# A nanobody against a DUF3906 protein

The starting design was a 122-residue nanobody set against an acidic helix and neighboring loop of a DUF3906 domain-containing protein from Bacillales. All structures and binding outcomes here are predictions, with no affinity measurements behind them.

Target: MQRFLFEYEIISSGISREHSIVAKDEADAKNVAVERIADMEFTDVEDIKLGRLVKAIELKDTYYECEGCT

Starting nanobody: QVQLVESGGGLVQAGGSLRLSCAASGLTYSPSKMGWFRQAPGKEREFVAAIELDGDTEYADSVKGRFTISRDNSKNTQYLQMNSLKPEDTAVYYCAARAYSESSRYGYRSYWGQGTQVTVSS

The two are predicted to dock like this:
Amino acid sequence: MQRFLFEYEIISSGISREHSIVAKDEADAKNVAVERIADMEFTDVEDIKLGRLVKAIELKDTYYECEGCT
Amino acid sequence: QVQLVESGGGLVQAGGSLRLSCAASGLTYSPSKMGWFRQAPGKEREFVAAIELDGDTEYADSVKGRFTISRDNSKNTQYLQMNSLKPEDTAVYYCAARAYSESSRYGYRSYWGQGTQVTVSS
Repeated sequence: MQRFLFEYEIISSGISREHSIVAKDEADAKNVAVERIADMEFTDVEDIKLGRLVKAIELKDTYYECEGCT
Repeated sequence: QVQLVESGGGLVQAGGSLRLSCAASGLTYSPSKMGWFRQAPGKEREFVAAIELDGDTEYADSVKGRFTISRDNSKNTQYLQMNSLKPEDTAVYYCAARAYSESSRYGYRSYWGQGTQVTVSS
């Protein structure tokens, strides 16, 4: 399991933020990221532009700290 | 057509209390999540509070201990009890909801009210 930190933009406002997703790989993280961000932002998935992967951290011997922590 | 209507805003002195209400109509399914945002002049809209269908709540740090969100699922209505109000709480307060919608290809849509003014005088 890894923690993937993505940039994203809220298209309607032009604001950029970051959000992390815990998943087994980057592809799984991307599949769930936009809907989780839309839920958090109270907006629609069409209003979220997922950006670059900022970093990925392998979660070997530690508990998840939290999903969505910055 | 979905409508969210806020009420309960107004003018109050610092230290006072207000209770905001938001009623959702036109929804086929009960909201999975409801919440409040606020926007002061010249500032970005900011998160205030949210409540999930199961009653789990989340609050912005600036309002924890002073504000309480609740919902009445039988009426599709949420409430924000605002106590110990400060001038810094002055803003337009917007209610929001997320609900399953068959018209959305991603399954969920978000809906917003038009806002209600809260003014806290010193």

Numbering is sequential along each chain, without an antibody scheme. The nanobody surrounded target F42 with K33 in CDR1, A50 in CDR2, framework F37 and W112, and A96, R98 and S110 in CDR3. Its K33, R98 and R109 formed salt bridges with the target's acidic side chains. All mutations below were in the nanobody.

## Round 1

K to R at position 33, R to H at 98 and S to I at 110 were together predicted to weaken binding. K33 and R98 had both paired with target D39, and S110 had hydrogen-bonded to the target loop's backbone. Histidine is short and mostly neutral, and isoleucine lacks a hydroxyl, but no reliable pose emerged and the cause could not be isolated.

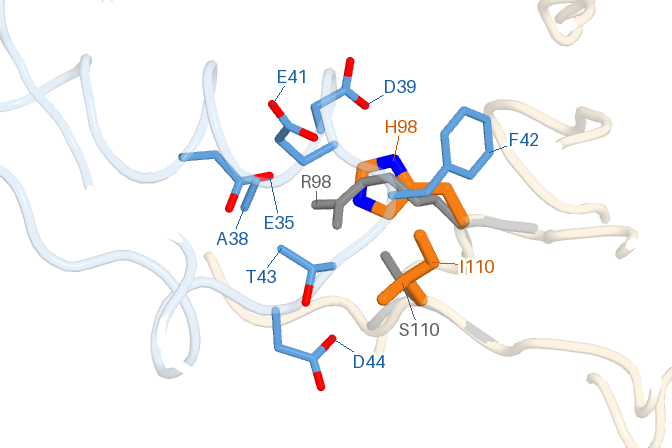
R to H at 98 and S to I at 110, overlaid on the earlier pose near target D39 and F42, with old side chains gray, new ones orange and target residues blue. Each close-up shows one of several predicted models, with close polar atoms joined by dashes; the description keeps to bonds found in a majority of the models.

## Round 2

A to F at position 96 was computed to be unfavorable. The small CDR3 alanine had lain against target F42. The variant's placement was uncertain, but a second ring may have crowded that space.

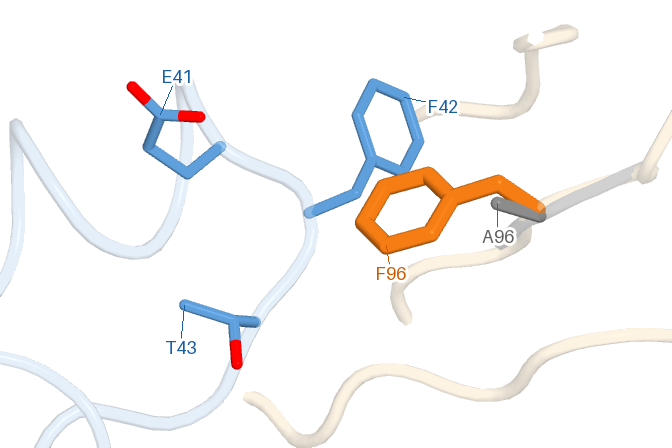
A to F at 96, overlaid on the earlier pose beside target F42.

## Round 3

Y to F at position 106 left predicted binding about the same, and the current lead stayed. This CDR3 tyrosine had rested on target V45 and E46. Its hydroxyl seemed dispensable, although the new pose was too uncertain to confirm that the packing survived.

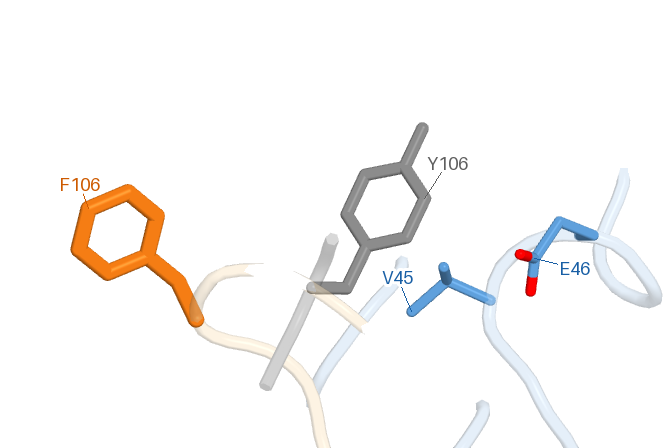
Y to F at 106, overlaid on the earlier pose near target V45 and E46.

## Round 4

S to T at position 30 was computed to be neutral and was not kept. Neither residue at this CDR1 site made a lasting target contact.

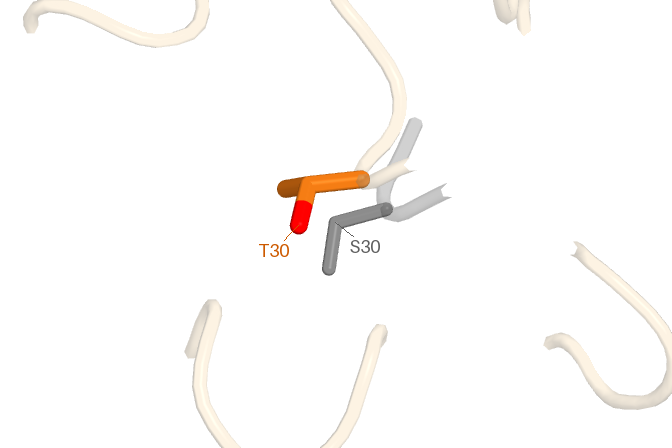
S to T at 30, with no target residue close enough to draw.

## Round 5

G to I at position 35 gave a predicted loss. The CDR1 glycine had only grazed target F42. Isoleucine may have been too large for the gap, though the variant could not be placed reliably.

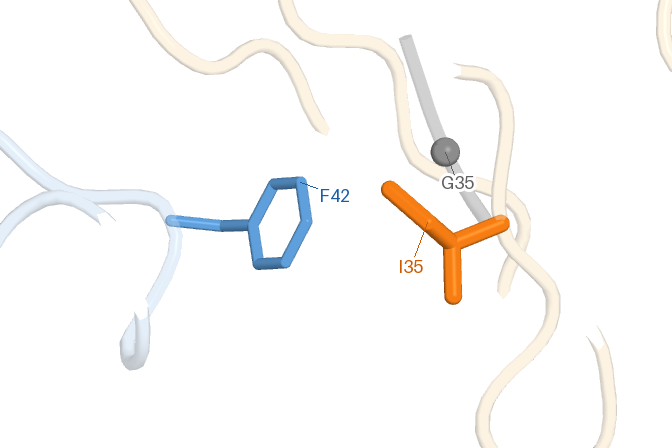
G to I at 35 beside target F42.

## Round 6

The variant with R to P at position 98, Y to L at 106 and Y to T at 108 was predicted to bind worse. Proline could not reproduce R98's salt bridges to target E35 and D39, a plausible cause. However, Y106's packing ring and the peripheral Y108 changed too, and the resulting pose was unresolved.

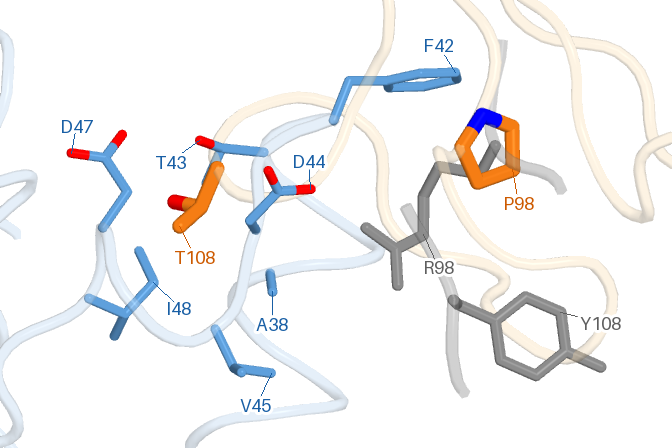
R to P at 98 and Y to T at 108, overlaid on the earlier pose near target A38, F42 and D44.

## Round 7

A predicted loss followed A to L at position 96, R to M at 98 and S to F at 110. All three original residues had touched target F42. Without a dependable pose, crowding and the removal of polar bonds remained equally plausible explanations.

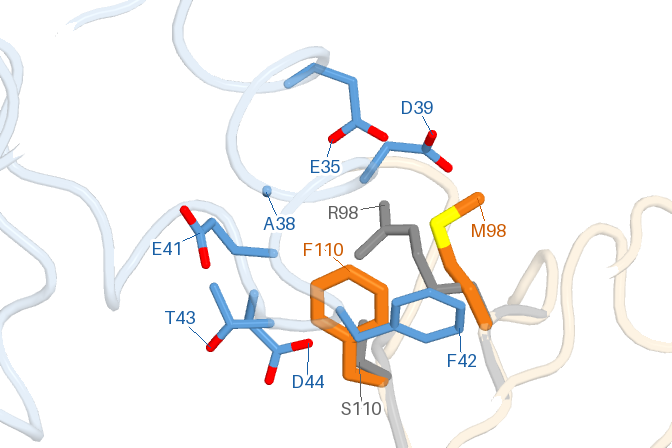
R to M at 98 and S to F at 110, overlaid on the earlier pose near target D39 and F42.

## Round 8

Y to K at position 106, R to E at 109 and S to P at 110 produced little predicted change and were not retained. K106 and E109 made no steady contacts, so R109's salt bridges to target D44 and E46 vanished, as did R98's to target E35. P110 still lay against target F42 and T43, without serine's hydrogen bonds.

New framework contacts may have compensated: nanobody F37 met target E41, and nanobody R45 formed a backbone hydrogen bond with target R17, despite their like charges.

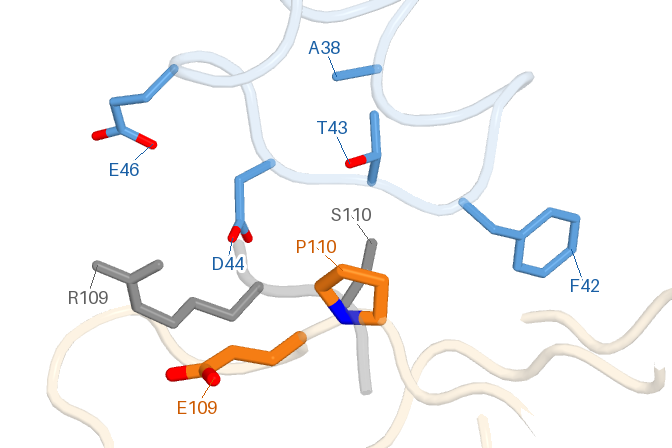
S to P at 110 and R to E at 109 near target F42, T43, D44 and E46.

## Round 9

G to D at position 35 was predicted to weaken binding. No trustworthy pose was found, but a carboxylate would be poorly suited to a spot beside the nonpolar ring of target F42.

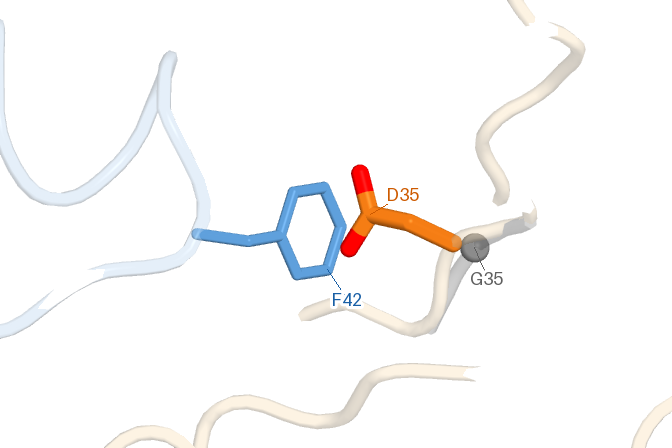
G to D at 35, overlaid on the earlier pose beside target F42.

## Round 10

S to L at position 110 was predicted to bind about equally well, leaving the current lead in place. In a different pose, leucine packed against target D39, F42 and T43 and made a backbone hydrogen bond with D39. These contacts apparently offset the loss of serine's hydrogen bonds.

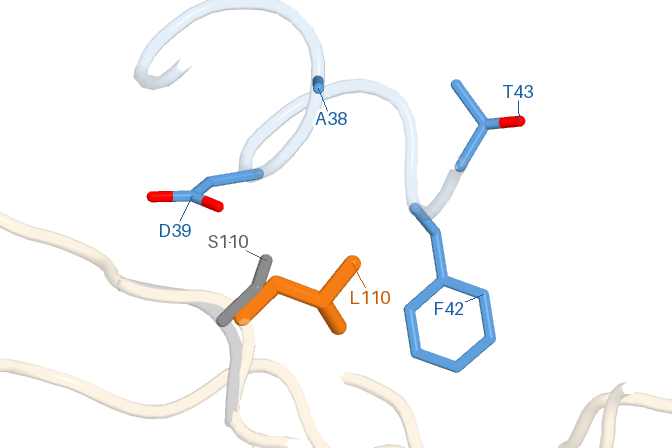
S to L at 110 near target D39, F42 and T43, with the old binder overlaid on the new pose.

## Round 11

M to V at position 34, R to H at 98 and Y to V at 106 were computed to be unfavorable. M34 in CDR1 had been marginal to the interface, whereas R98 had supplied salt bridges and Y106 packing. Shorter side chains may have fallen short of those partners, but the pose was indeterminate.

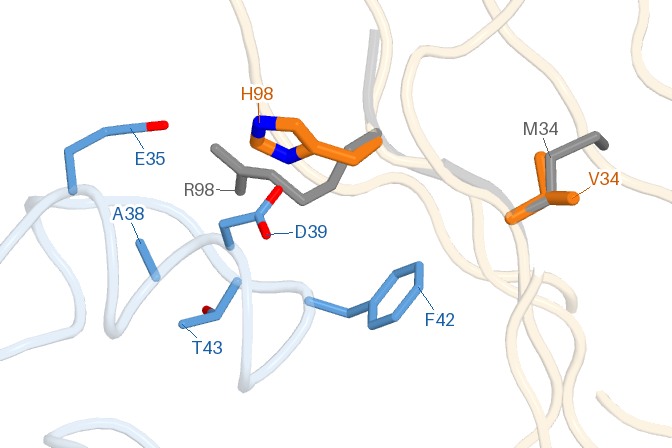
R to H at 98 and M to V at 34, overlaid on the earlier pose near target E35, D39 and F42.

## Round 12

Combining A to N at position 96, Y to N at 106 and Y to F at 108 brought a predicted loss. Polar amides replaced side chains that had packed against target F42 and V45, while Y108 had made little contact. The variant lacked a credible pose, leaving each mutation's share unknown.

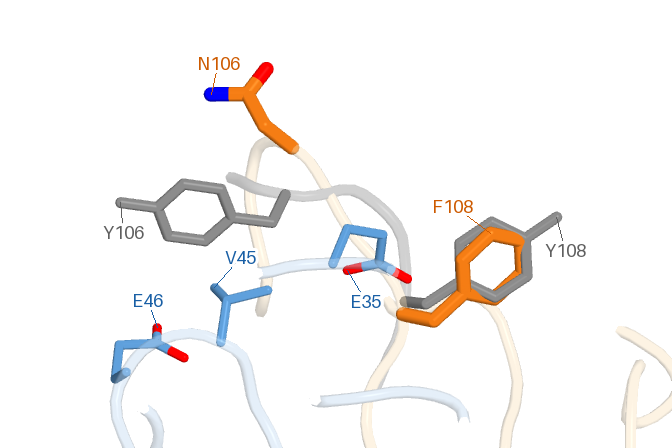
Y to N at 106 and Y to F at 108, overlaid on the earlier pose near target E35, V45 and E46.

## Round 13

Y to K at position 106, R to M at 109 and S to Y at 110 gave a predicted gain, and this variant became the current lead. Y110 covered target D39, F42 and T43 and hydrogen-bonded to D39. K106 only brushed target D44, and M109 had no steady partner.

The framework contacts of round 8 reappeared, while A50 left target F42 and R98 lost its bonds to target E35 and A38. Tyrosine's combination of ring and hydroxyl was the likeliest benefit, though it was not tested alone.

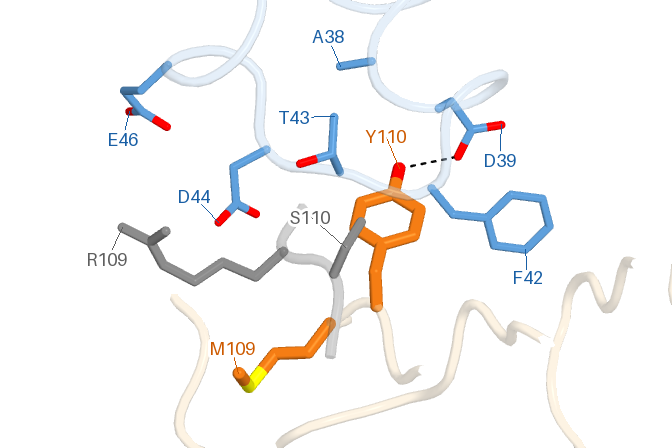
S to Y at 110 and R to M at 109 near target D39, F42, T43 and D44.

## Round 14

R to M at position 98 was predicted to weaken binding sharply. In the current lead, R98 had packed against target D39 and formed a salt bridge with it. The variant had no reliable pose, but since methionine offers length without charge, the charge probably mattered. This fitted the earlier losses whenever R98 was replaced.

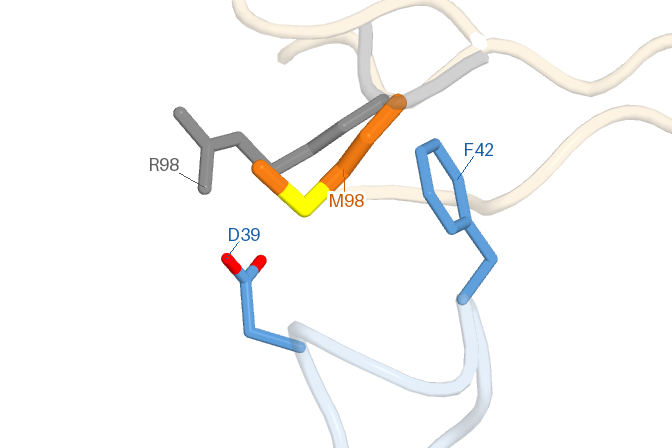
R to M at 98, overlaid on the earlier pose near target D39 and F42.

## Round 15

M to W at position 34 was computed to be favorable and was carried forward. Both residues scarcely reached target F42, so direct contacts did not explain the gain.

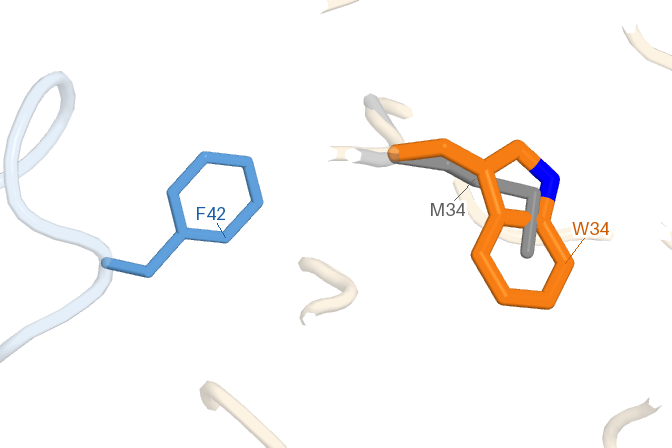
M to W at 34 near target F42.

## Round 16

With K to R at position 106, Y to F at 108 and M to R at 109, the nanobody was predicted to bind better, and all three were kept. K106 had by then formed a salt bridge with target D44, whereas R106 merely skimmed target E35 and V45. Positions 108 and 109 had no steady contacts before or after. The contacts offered no explanation, though added positive charge may have suited the acidic surface.

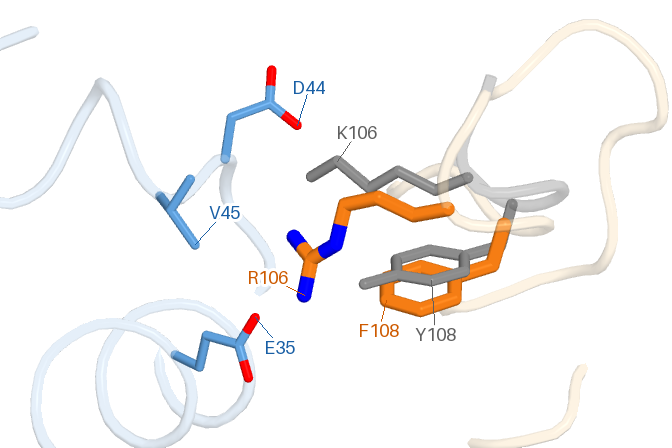
K to R at 106 and Y to F at 108 near target E35, D44 and V45.

## Round 17

G to V at position 35 was predicted to strengthen binding and joined the current lead. Valine packed against target F42, which glycine had hardly reached, and the pose shifted. R106 gained packing and a salt bridge with target E35, and nanobody E44 paired with target R17. K33 lost its hold on target D39 and F42, and F37 left target E41.

A compact nonpolar group apparently fitted where isoleucine and aspartate had not, although those had been tried in the starting design.

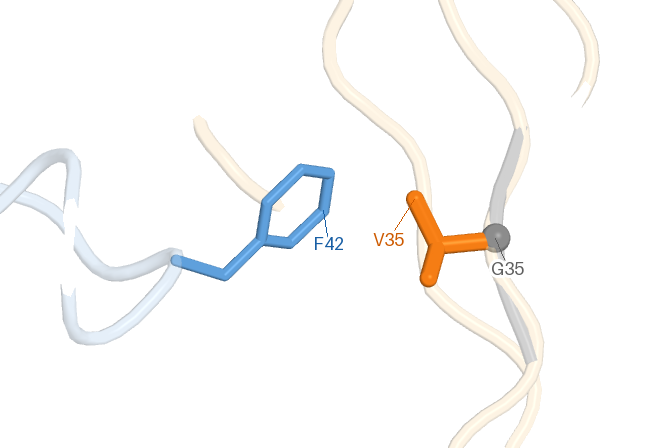
G to V at 35 beside target F42, with the old binder overlaid on the new pose.

## Round 18

V to G at position 35, R to Y at 106 and Y to S at 110 caused a large predicted loss. These reversions removed valine's packing on target F42, R106's salt bridges to target E35 and D39, and Y110's hydrogen bond to D39. Serine's bonds to the target backbone returned, as did the original K33 and A50 contacts, but they evidently did not compensate.

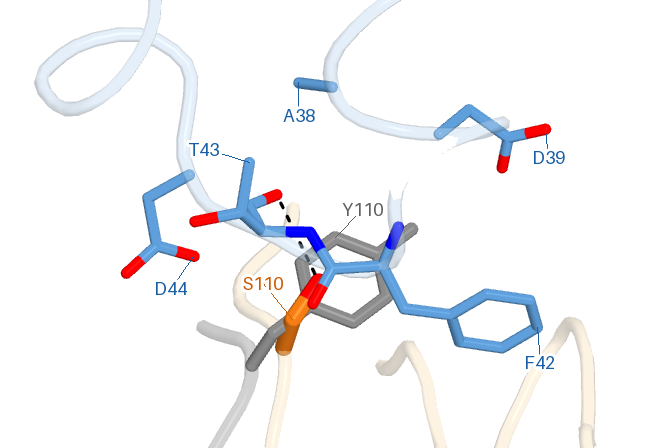
Y to S at 110 near target D39, F42, T43 and D44.

## What the predictions favor

The best design came from round 17. It had a confidently modelled interface and was predicted to bind far better than the start, from which it differed by W34, V35, R106, F108 and Y110.

Final nanobody: QVQLVESGGGLVQAGGSLRLSCAASGLTYSPSKWVWFRQAPGKEREFVAAIELDGDTEYADSVKGRFTISRDNSKNTQYLQMNSLKPEDTAVYYCAARAYSESSRRGFRYYWGQGTQVTVSS

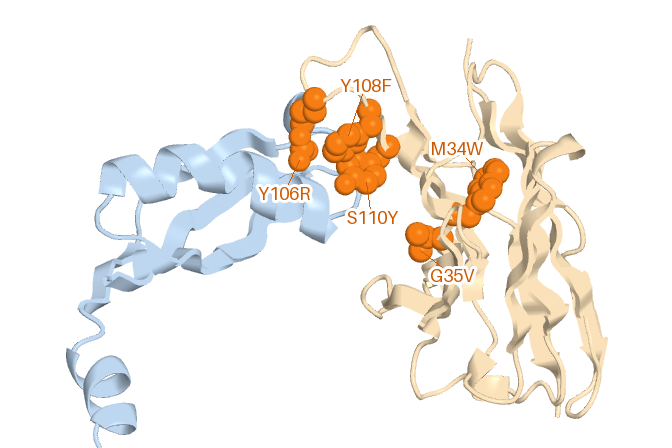
The final complex, with the target pale blue, the nanobody pale orange and side chains that differ from the start as orange spheres.

The predictions favor a snug nonpolar enclosure for target F42, built from nanobody V35, F37, A96, Y110 and W112. Position 35 suits a compact hydrophobic side chain and position 96 a small one. At 110, tyrosine can both cover the target loop and hydrogen-bond to D39.

Around that enclosure they favor complementary charges: nanobody R106 with target E35 and D39, R109 with target D44 and E46, framework R45 with target E41, and framework E44 with target R17. W34 is also favored, for reasons the contacts leave open.

They argue against bulk at position 96, and against isoleucine or an acid at 35, at least in the starting design. They also discourage replacing R98: although it was not among the final design's main contacts, every variant without it was predicted to bind worse.